The nanobody covers a mostly helical patch of a MerR-family transcriptional regulator from Pseudomonadota, formed by the N-terminal helix, the loop after it and a helix further along the chain. All structures and outcomes here are computed, not measured.

Target: MKIAEAAARSGLSIDTIRFYERSGLLPPIARGADGMRRFSPETVDWLRLLASLRETGMELRAMRRFAELYRQGDATIPERRRILQDHAASLNGRRAALDRCAALLAHKLQRYCEIEGG

Starting nanobody: QVQLVESGGGLVQAGGSLRLSCTASGYILSLFVVAWYRQAPGKERELVAAIWRDGDIYYADSVKGRFTISRDNTKNTVSLQMDSLKPEDTAVYYCNAVSNLLFFLRYLDFWGQGTQVTVSS

The predicted pose of the binder on its target:
């Protein structure tokens, strides 16, 4: 599929896909006889994964490392697993911090309501 | 259960206009990339137009200047205005909505049932 459909199917903008390509995050992208990029369904699935990692705060350098390991095949699965586990731990830590912040805000807001009402 | 519902298809003479609409129940379409695809008998489905969450728009070369995609967030609607219609535009038109936002906790990909557009010469 051409880049516009890959973008629509992945939920990414065309500019984001171009950025991922320039950043070394994608496998080599074939070109048709017209010189236009051709994306496989497998590459679109990969784009979806990259989008999820990026949206949840994975740094570009870590994503580049993950992509390089992916291209090397199944022998790198243990290291790829560790990268994803570290990311999951980071997500858990951030969720806990947000929960603590929400609790503090709830206490503060209740205090203000008591002062205003009382 | 999410449903995308297309409407506005029909029979029109060449040079005429139609306005397709896509609405959703259960989800806010402004959180999705919304696209119109079409499929003529014996042909592969092709992307016609798409609108991204930030308002960026794509049109296939075959429809540029004749078709306009737009979003109305107050009505939760994405529309495709089709002007200067040609017999070659005859197809079933499908609305597609895609999101990879974390708010949904997974990749979402919804399709409507399709609406027939027939352009007579």
């Amino acid at each position: 599929m051409k880049i516009a459909e890959a973008a629509a199917r992945s939920g990414l903008s065309i500019d984001t896909i171009r950025f991922y390509e320039r950043s070394g995050l994608l496998p080599p992208i074939a070109r048709g006889a017209d010189g236009m990029r051709r994306f496989s369904p497998e590459t679109v699935d990969w784009l979806r994964l990259l989008a999820s990692l990026r949206e949840t705060g994975m740094e570009l350098r870590a994503m580049r490392r993950f992509a390089e390991l992916y291209r090397q095949g199944d022998a790198t699965i243990p290291e790829r697993r560790r990268i994803l586990q570290d990311h999951a731990a980071s997500l858990n830590g951030r969720r806990a911090a947000l929960d603590r912040c929400a609790a503090l805000l709830a206490h503060k807001l209740q205090r203000y309501c008591e002062i205003e009402g009382g | 259960q999410v449903q995308l519902v297309e409407s506005g298809g029909g029979l029109v003479q060449a040079g005429g206009s139609l306005r397709l609409s896509c609405t959703a129940s259960g989800y806010i379409l402004s959180l999705f990339v919304v696209a119109w695809y079409r499929q003529a008998p014996g042909k592969e489905r092709e992307l016609v137009a798409a609108i991204w969450r930030d308002g960026d728009i794509y049109y296939a070369d075959s429809v540029k200047g004749r078709f306009t995609i737009s979003r109305d967030n107050t009505k939760n609607t994405v529309s495709l205005q089709m002007d200067s219609l040609k017999p070659e535009d005859t197809a079933v038109y499908y609305c597609n909505a895609v999101s990879n936002l974390l708010f949904f906790l997974r990749y979402l990909d919804f399709w409507g049932q399709g609406t027939q557009v027939t352009v007579s010469s």

Numbering runs sequentially along each chain, without an antibody scheme. The starting design is the first lead.

The first candidate carries V33I, W52V and N100Y. Binder Val33 in CDR1 rests on target Ala8 and Gly11, Trp52 in CDR2 lies against target Ala7 and Ala8 and hydrogen-bonds to the Leu12 backbone, and Asn100 in CDR3 bonds to the target's Ser10 backbone. The modelled interaction gets much weaker, with no reliable placement. Losing the indole's packing and hydrogen bond is one plausible cause.

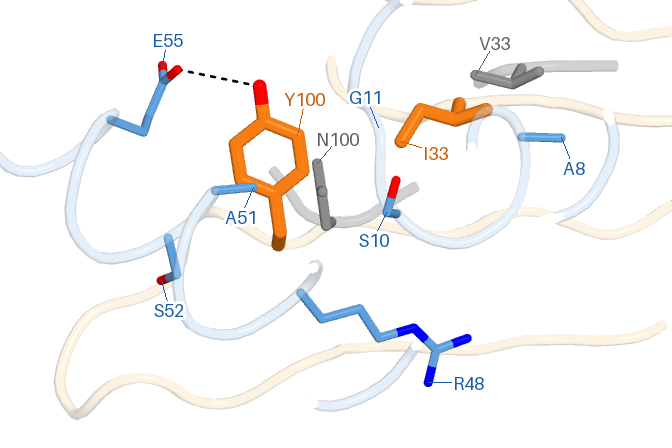
N100Y and V33I near target Ala8, Ser10 and Gly11, with old side chains gray, new ones orange and target residues blue. Throughout, dashed lines are the polar contacts of just the one model drawn; a bond that most other predictions lack is treated as absent in the text.

Next come N100Q, L102G and Y107W, all in CDR3. Besides the Asn100 bond, these affect Leu102, which touches target Thr56, and Tyr107, which hydrogen-bonds to the target's Arg9 backbone and Arg48 and leans on the latter. Predicted binding is essentially unchanged. Gln100 grazes target Glu55, Gly102 has no lasting contact, and Trp107 lies against target Ser10 and Arg48. The original hydrogen bonds look dispensable.

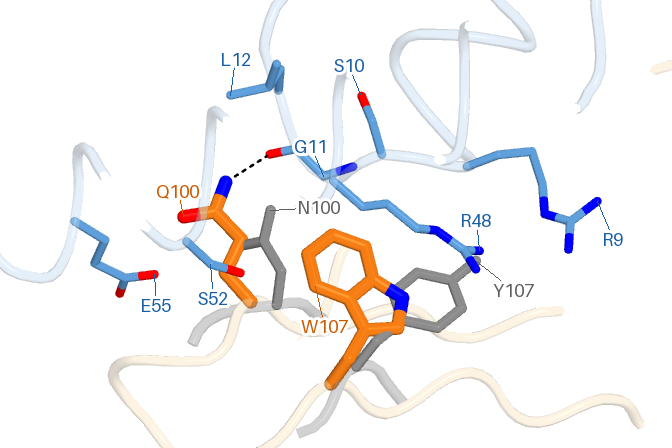
Y107W and N100Q with target Arg9, Ser10, Arg48 and Glu55.

V98S, L101F and Y107H alter Tyr107 and two light CDR3 contacts: Val98 along target Ala8 to Gly11, and Leu101 at target Glu55. This candidate is far less likely to bind, by the model, and its position is uncertain. Histidine may offer target Arg48 too little ring surface.

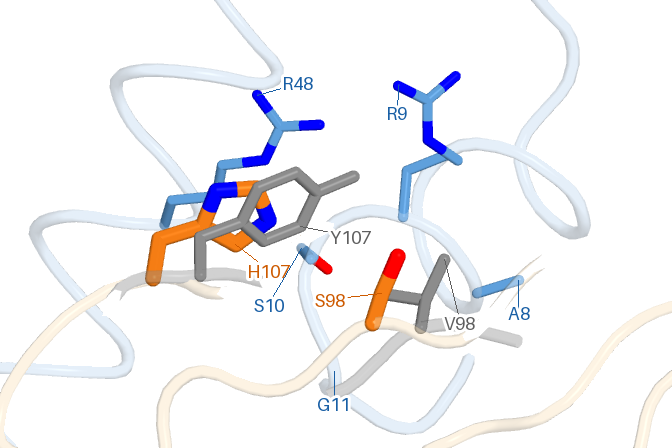
Y107H and V98S with target Arg9, Ser10 and Arg48.

V98A, N100D and Y107R change three residues bordering target Arg9 and Ser10. The set is predicted to diminish binding sharply and yields no dependable pose. Charge may matter, since Arg107 would face the target's arginines and Asp100 would lie near its Glu55.

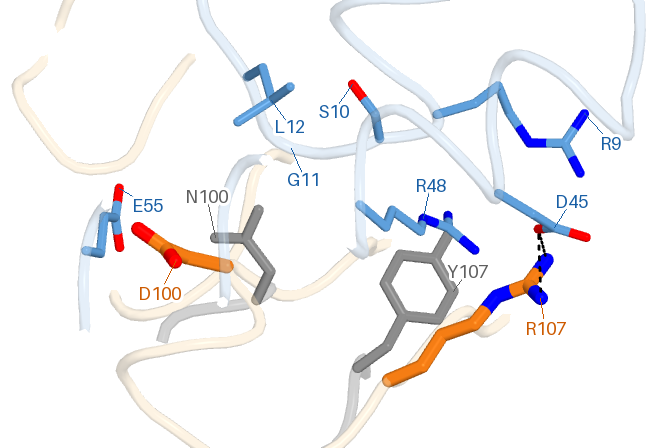
Y107R and N100D with target Arg9, Arg48 and Glu55.

Y58F, N100T and L102F replace CDR2's Tyr58, which rests on target Ala4, along with Asn100 at target Ser10 and Leu102 at Thr56. The modelled interaction holds about level. Phe58 keeps its contact, so the hydroxyl seems unnecessary. Thr100 skims target Ser10 and Glu55, Phe102 meets target Glu55 with packing and a backbone hydrogen bond, and Tyr107 gains a bond to the target's Ser10 backbone.

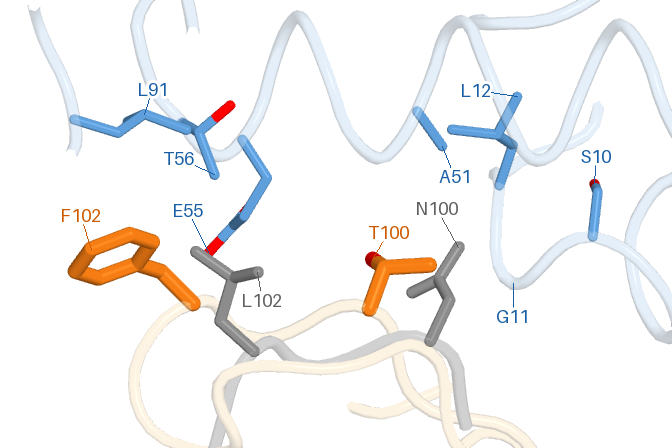
N100T and L102F with target Ser10, Glu55 and Thr56.

V33T, N100D and Y107H change the binder's contacts with target Ala8 to Gly11 and Arg48. Binding is predicted to diminish, and no clear arrangement emerges. Asp100 and His107 have each appeared in a weaker candidate, but neither has been tested alone.

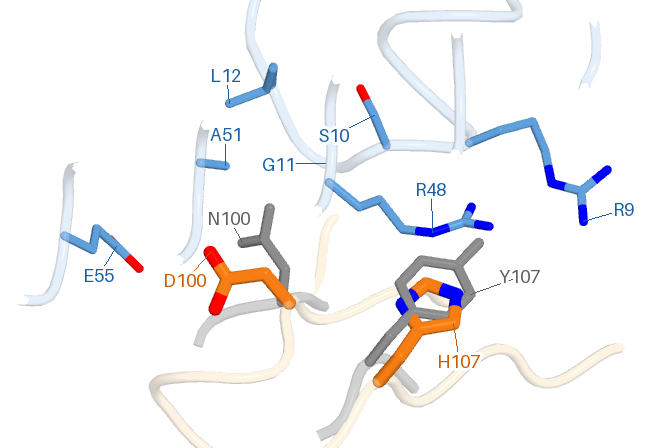
Y107H and N100D with target Ser10, Arg48 and Glu55.

N100I, L102F and Y107F remove the side chains hydrogen-bonding to target Ser10, Arg9 and Arg48, and enlarge the one on Thr56. Together they are predicted to boost binding, and this becomes the current lead. Ile100 nestles against target Ala51, Ser52 and Glu55, Phe102 against Glu55 and Thr56, and Phe107 against Ser10 and Arg48. Nonpolar packing, which can use the carbon stems of charged residues, probably suits this surface better than the lost bonds.

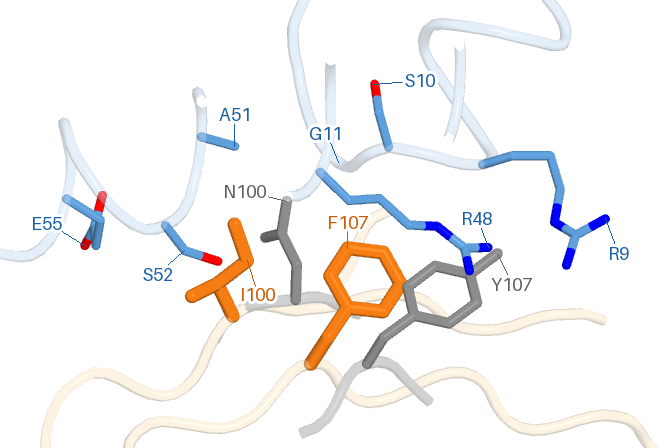
N100I and Y107F with target Ser10, Arg48, Ala51, Ser52 and Glu55.

V33N, I100V and F107D then alter the contact with target Ala8 and Gly11, the isoleucine by Ala51 and the ring on Arg48. By the model, binding becomes much less likely, with no trustworthy pose. Aspartate could pair with arginine, but presumably cannot replace the ring's surface.

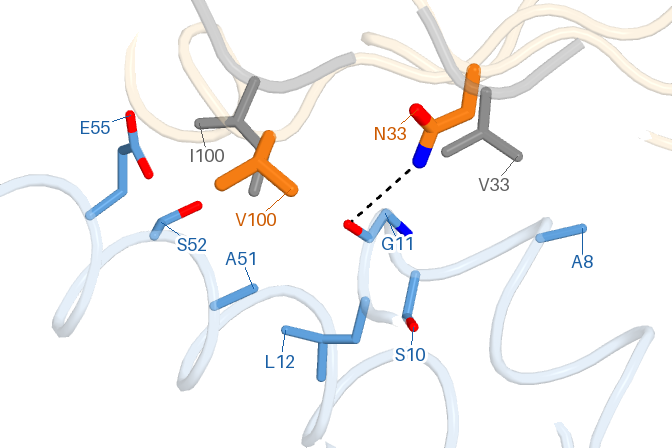
I100V and V33N with target Ala8, Gly11, Ala51 and Ser52.

V33T, I57T and S99G involve just one steady contact residue, Val33 on target Ala8 and Gly11. The modelled interaction gets stronger, making this the current lead. Thr33 touches those residues only lightly, and Thr57 and Gly99 stay clear. Binder Leu47 now reaches target Ala8, and Phe103 reaches target Leu98. The benefit may be indirect, perhaps through loop conformation.

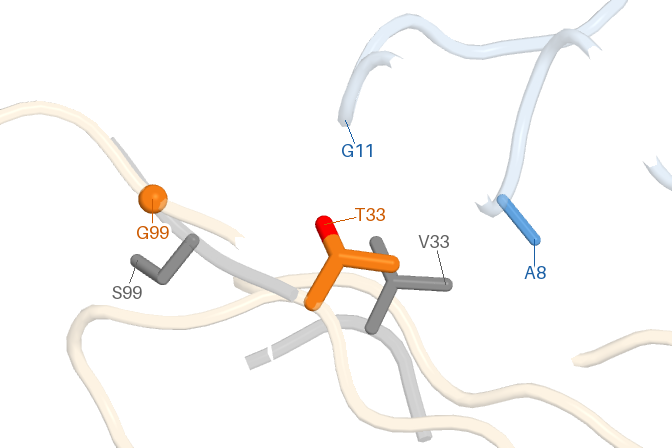
V33T and S99G with target Ala8 and Gly11.

R53S, N96G and V98M affect Arg53, now salt-bridged to target Glu55, and Asn96 and Val98, which respectively brush and press on target Arg9. Predicted binding drops steeply, and the nanobody has no well-defined placement. The missing salt bridge is one suspect.

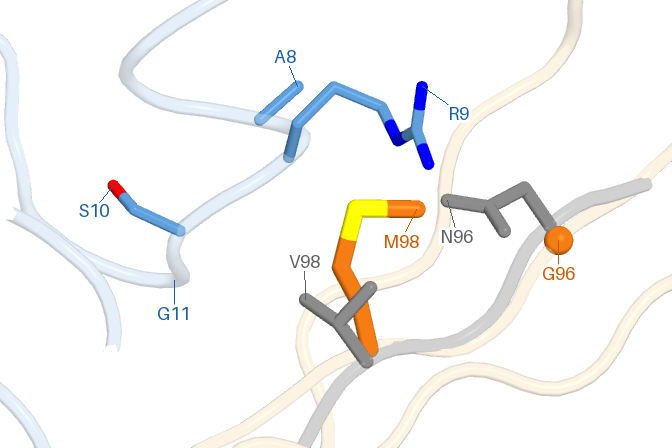
V98M and N96G, overlaid on the earlier design's pose, with target Ala8 to Gly11.

Y58L, F107Y and D109Y replace the rings on target Ala4 and Arg48 and the aspartate pairing with target Arg9 and Arg48. The modelled interaction weakens greatly and the pose becomes unreliable. Tyr107 was tolerated originally, so suspicion falls on the lost charge or the lost ring at 58.

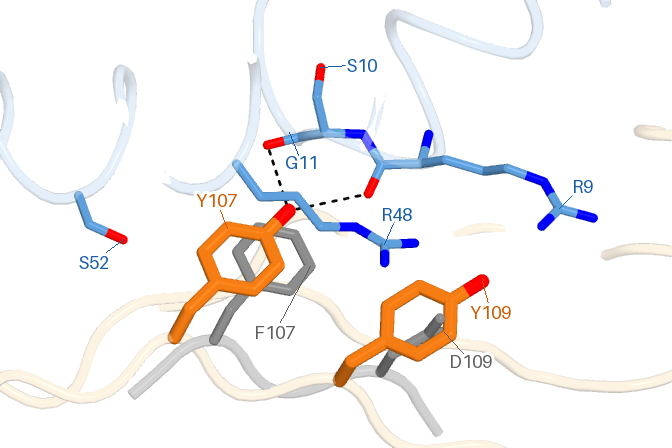
F107Y and D109Y with target Arg9, Ser10 and Arg48.

W52V, R53Y and F107W change the indole on target Ala7 and Leu12, the bridge to Glu55 and the ring on Ser10 and Arg48. This candidate is much less likely to bind, by the model. Trp107 keeps its partners, but Val52 and Tyr53 only skim the target's loop. Binder Tyr58 shifts from target Ala4 to Ser13 and Ile14, while Val98 loses target Arg9 and Ile100 loses Ala51. The CDR2 mutations probably let the nanobody slip.

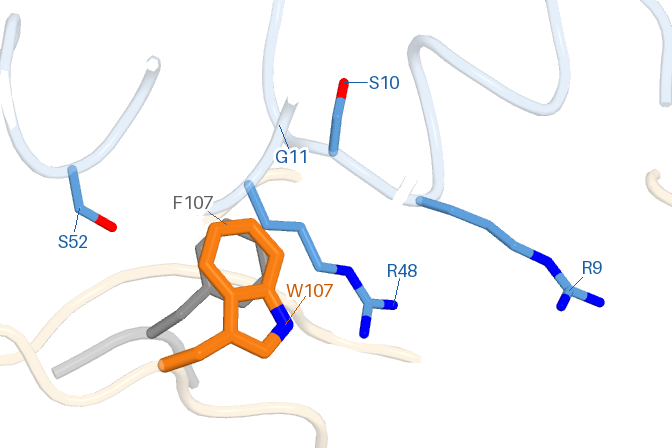
F107W with target Ser10 and Arg48.

T57I and G99S restore two noncontacting residues, while I100G removes the side chain on target Ala51, Ser52 and Glu55. The combination is predicted to diminish binding greatly. Ile57 and Ser99 remain off the target and Gly100 hardly reaches it, while binder Phe103 and Leu105 lose target Leu98 and Thr56, respectively. Ile100 may help seat the whole loop, though the reversions could contribute.

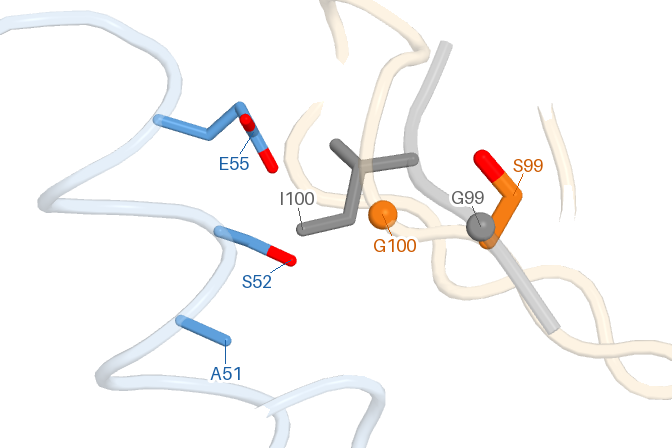
I100G and G99S with target Ala51, Ser52 and Glu55.

Y58I, I100W and F107D replace the residues on target Ala4, Ala51 and Arg48. Modelled binding is far weaker, with no convincing pose. Two rings disappear, and tryptophan may be too bulky at 100.

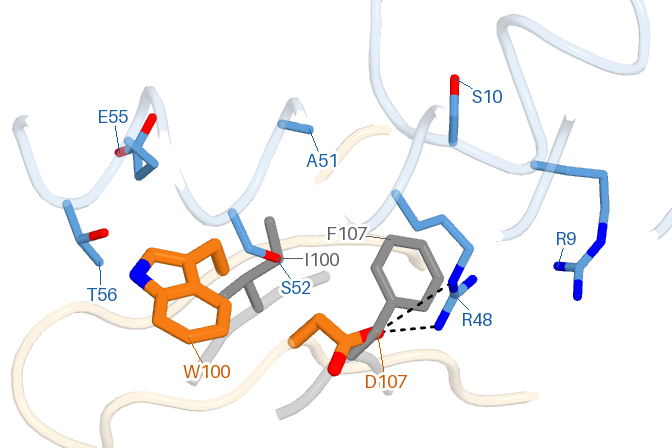
I100W and F107D with target Arg48, Ala51, Ser52 and Glu55.

V98D, I100N and D109E alter the packing on target Arg9 and on Ala51, Ser52 and Glu55, and lengthen the acid facing Arg9 and Arg48. The modelled interaction gets much weaker. Yet Asp98 and Glu109 each bridge to both arginines, and Asn100 hydrogen-bonds to target Ser52. These bonds may not repay the cost of burying polar groups and losing packing, including binder Leu47 on target Ala8 and Leu105 on Thr56.

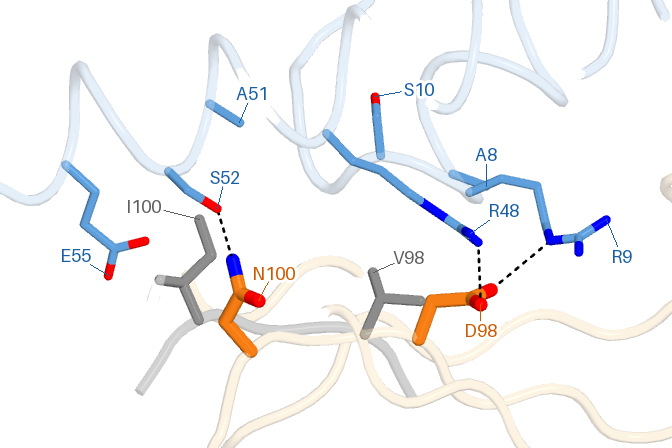
V98D and I100N with target Arg9, Arg48 and Ser52.

D56N, F102L and F104P are peripheral: binder Asp56 has no stable contact, Phe102 now grazes target Thr56 and Leu98, and Phe104 grazes Arg95. The candidate is more likely to bind, by the model, and becomes the current lead. Leu102 brushes target Glu55 and Thr56, while Asn56 and Pro104 make no steady contact. Binder Trp52 gains target Gly11, and Phe103 gains Leu91. Proline may steady CDR3, but its effect is not isolated.

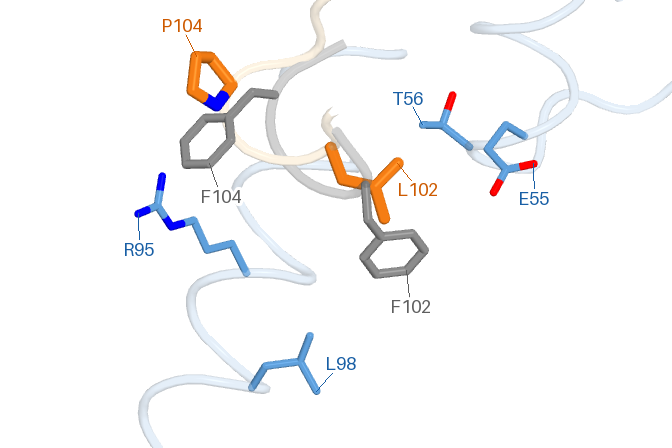
F102L and F104P with target Glu55, Thr56, Arg95 and Leu98.

Y58W, I100L and L102N change the ring on target Ala4, the isoleucine by Ala51 and the light touch on Glu55 and Thr56. They are predicted to diminish binding. Trp58 keeps target Ala4, but Leu100 contacts only Ser52 and Glu55, and Asn102 falls out of contact. Missing Ala51 suggests that shape matters at 100 as well as hydrophobicity.

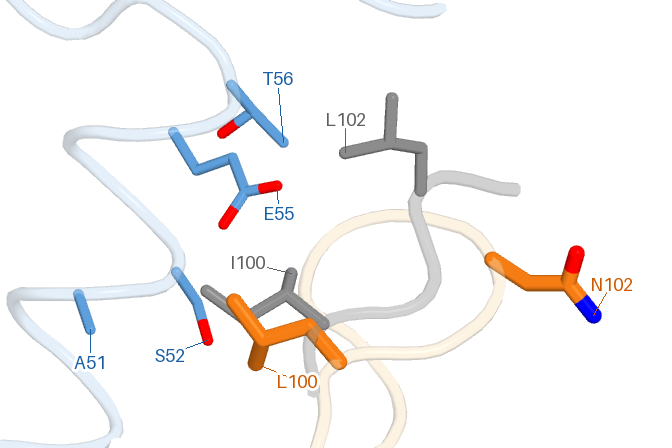
I100L and L102N with target Ala51, Ser52, Glu55 and Thr56.

The best design is therefore the current lead, carrying V33T, D56N, I57T, S99G, N100I, F104P and Y107F, with Leu102 restored. Its interface is modelled confidently, and its predicted binding is far stronger than the start's.

Final nanobody: QVQLVESGGGLVQAGGSLRLSCTASGYILSLFTVAWYRQAPGKERELVAAIWRDGNTYYADSVKGRFTISRDNTKNTVSLQMDSLKPEDTAVYYCNAVGILLFPLRFLDFWGQGTQVTVSS

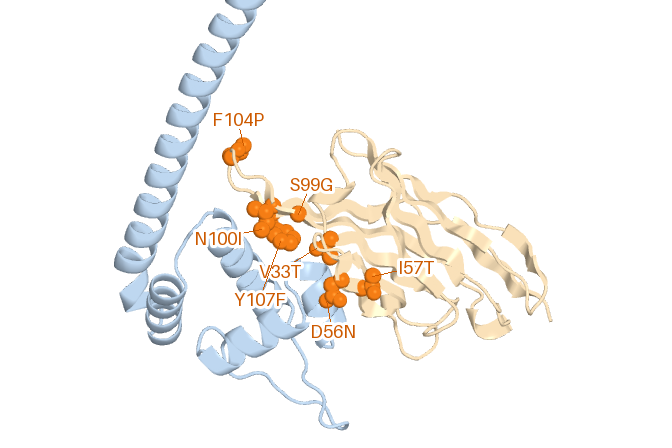
The final complex, with the target pale blue, the binder pale orange and side chains that differ from the start as orange spheres.

For this target, the predictions favor nonpolar packing flanked by complementary charges. In CDR3, that means isoleucine at 100 against target Ala51, Ser52 and Glu55, phenylalanine at 107 on Ser10 and Arg48, and valine at 98 on Arg9, with binder Phe103 and Leu105 reaching target Leu91. The leads keep binder Trp52 at the target's Leu12 backbone, a ring at 58 on target Ala4, and framework residues Tyr37, Leu47 and Trp111 along the first helix. Binder Arg53 pairs with target Glu55, and Asp109 with Arg9 and Arg48. Position 102 is more forgiving.

The predictions argue against histidine or charge at 107, glycine, aspartate or large rings at 100, shrinking Trp52, and trading packing for extra polar bonds. Because the mutations always come in groups, each single-position preference remains an inference.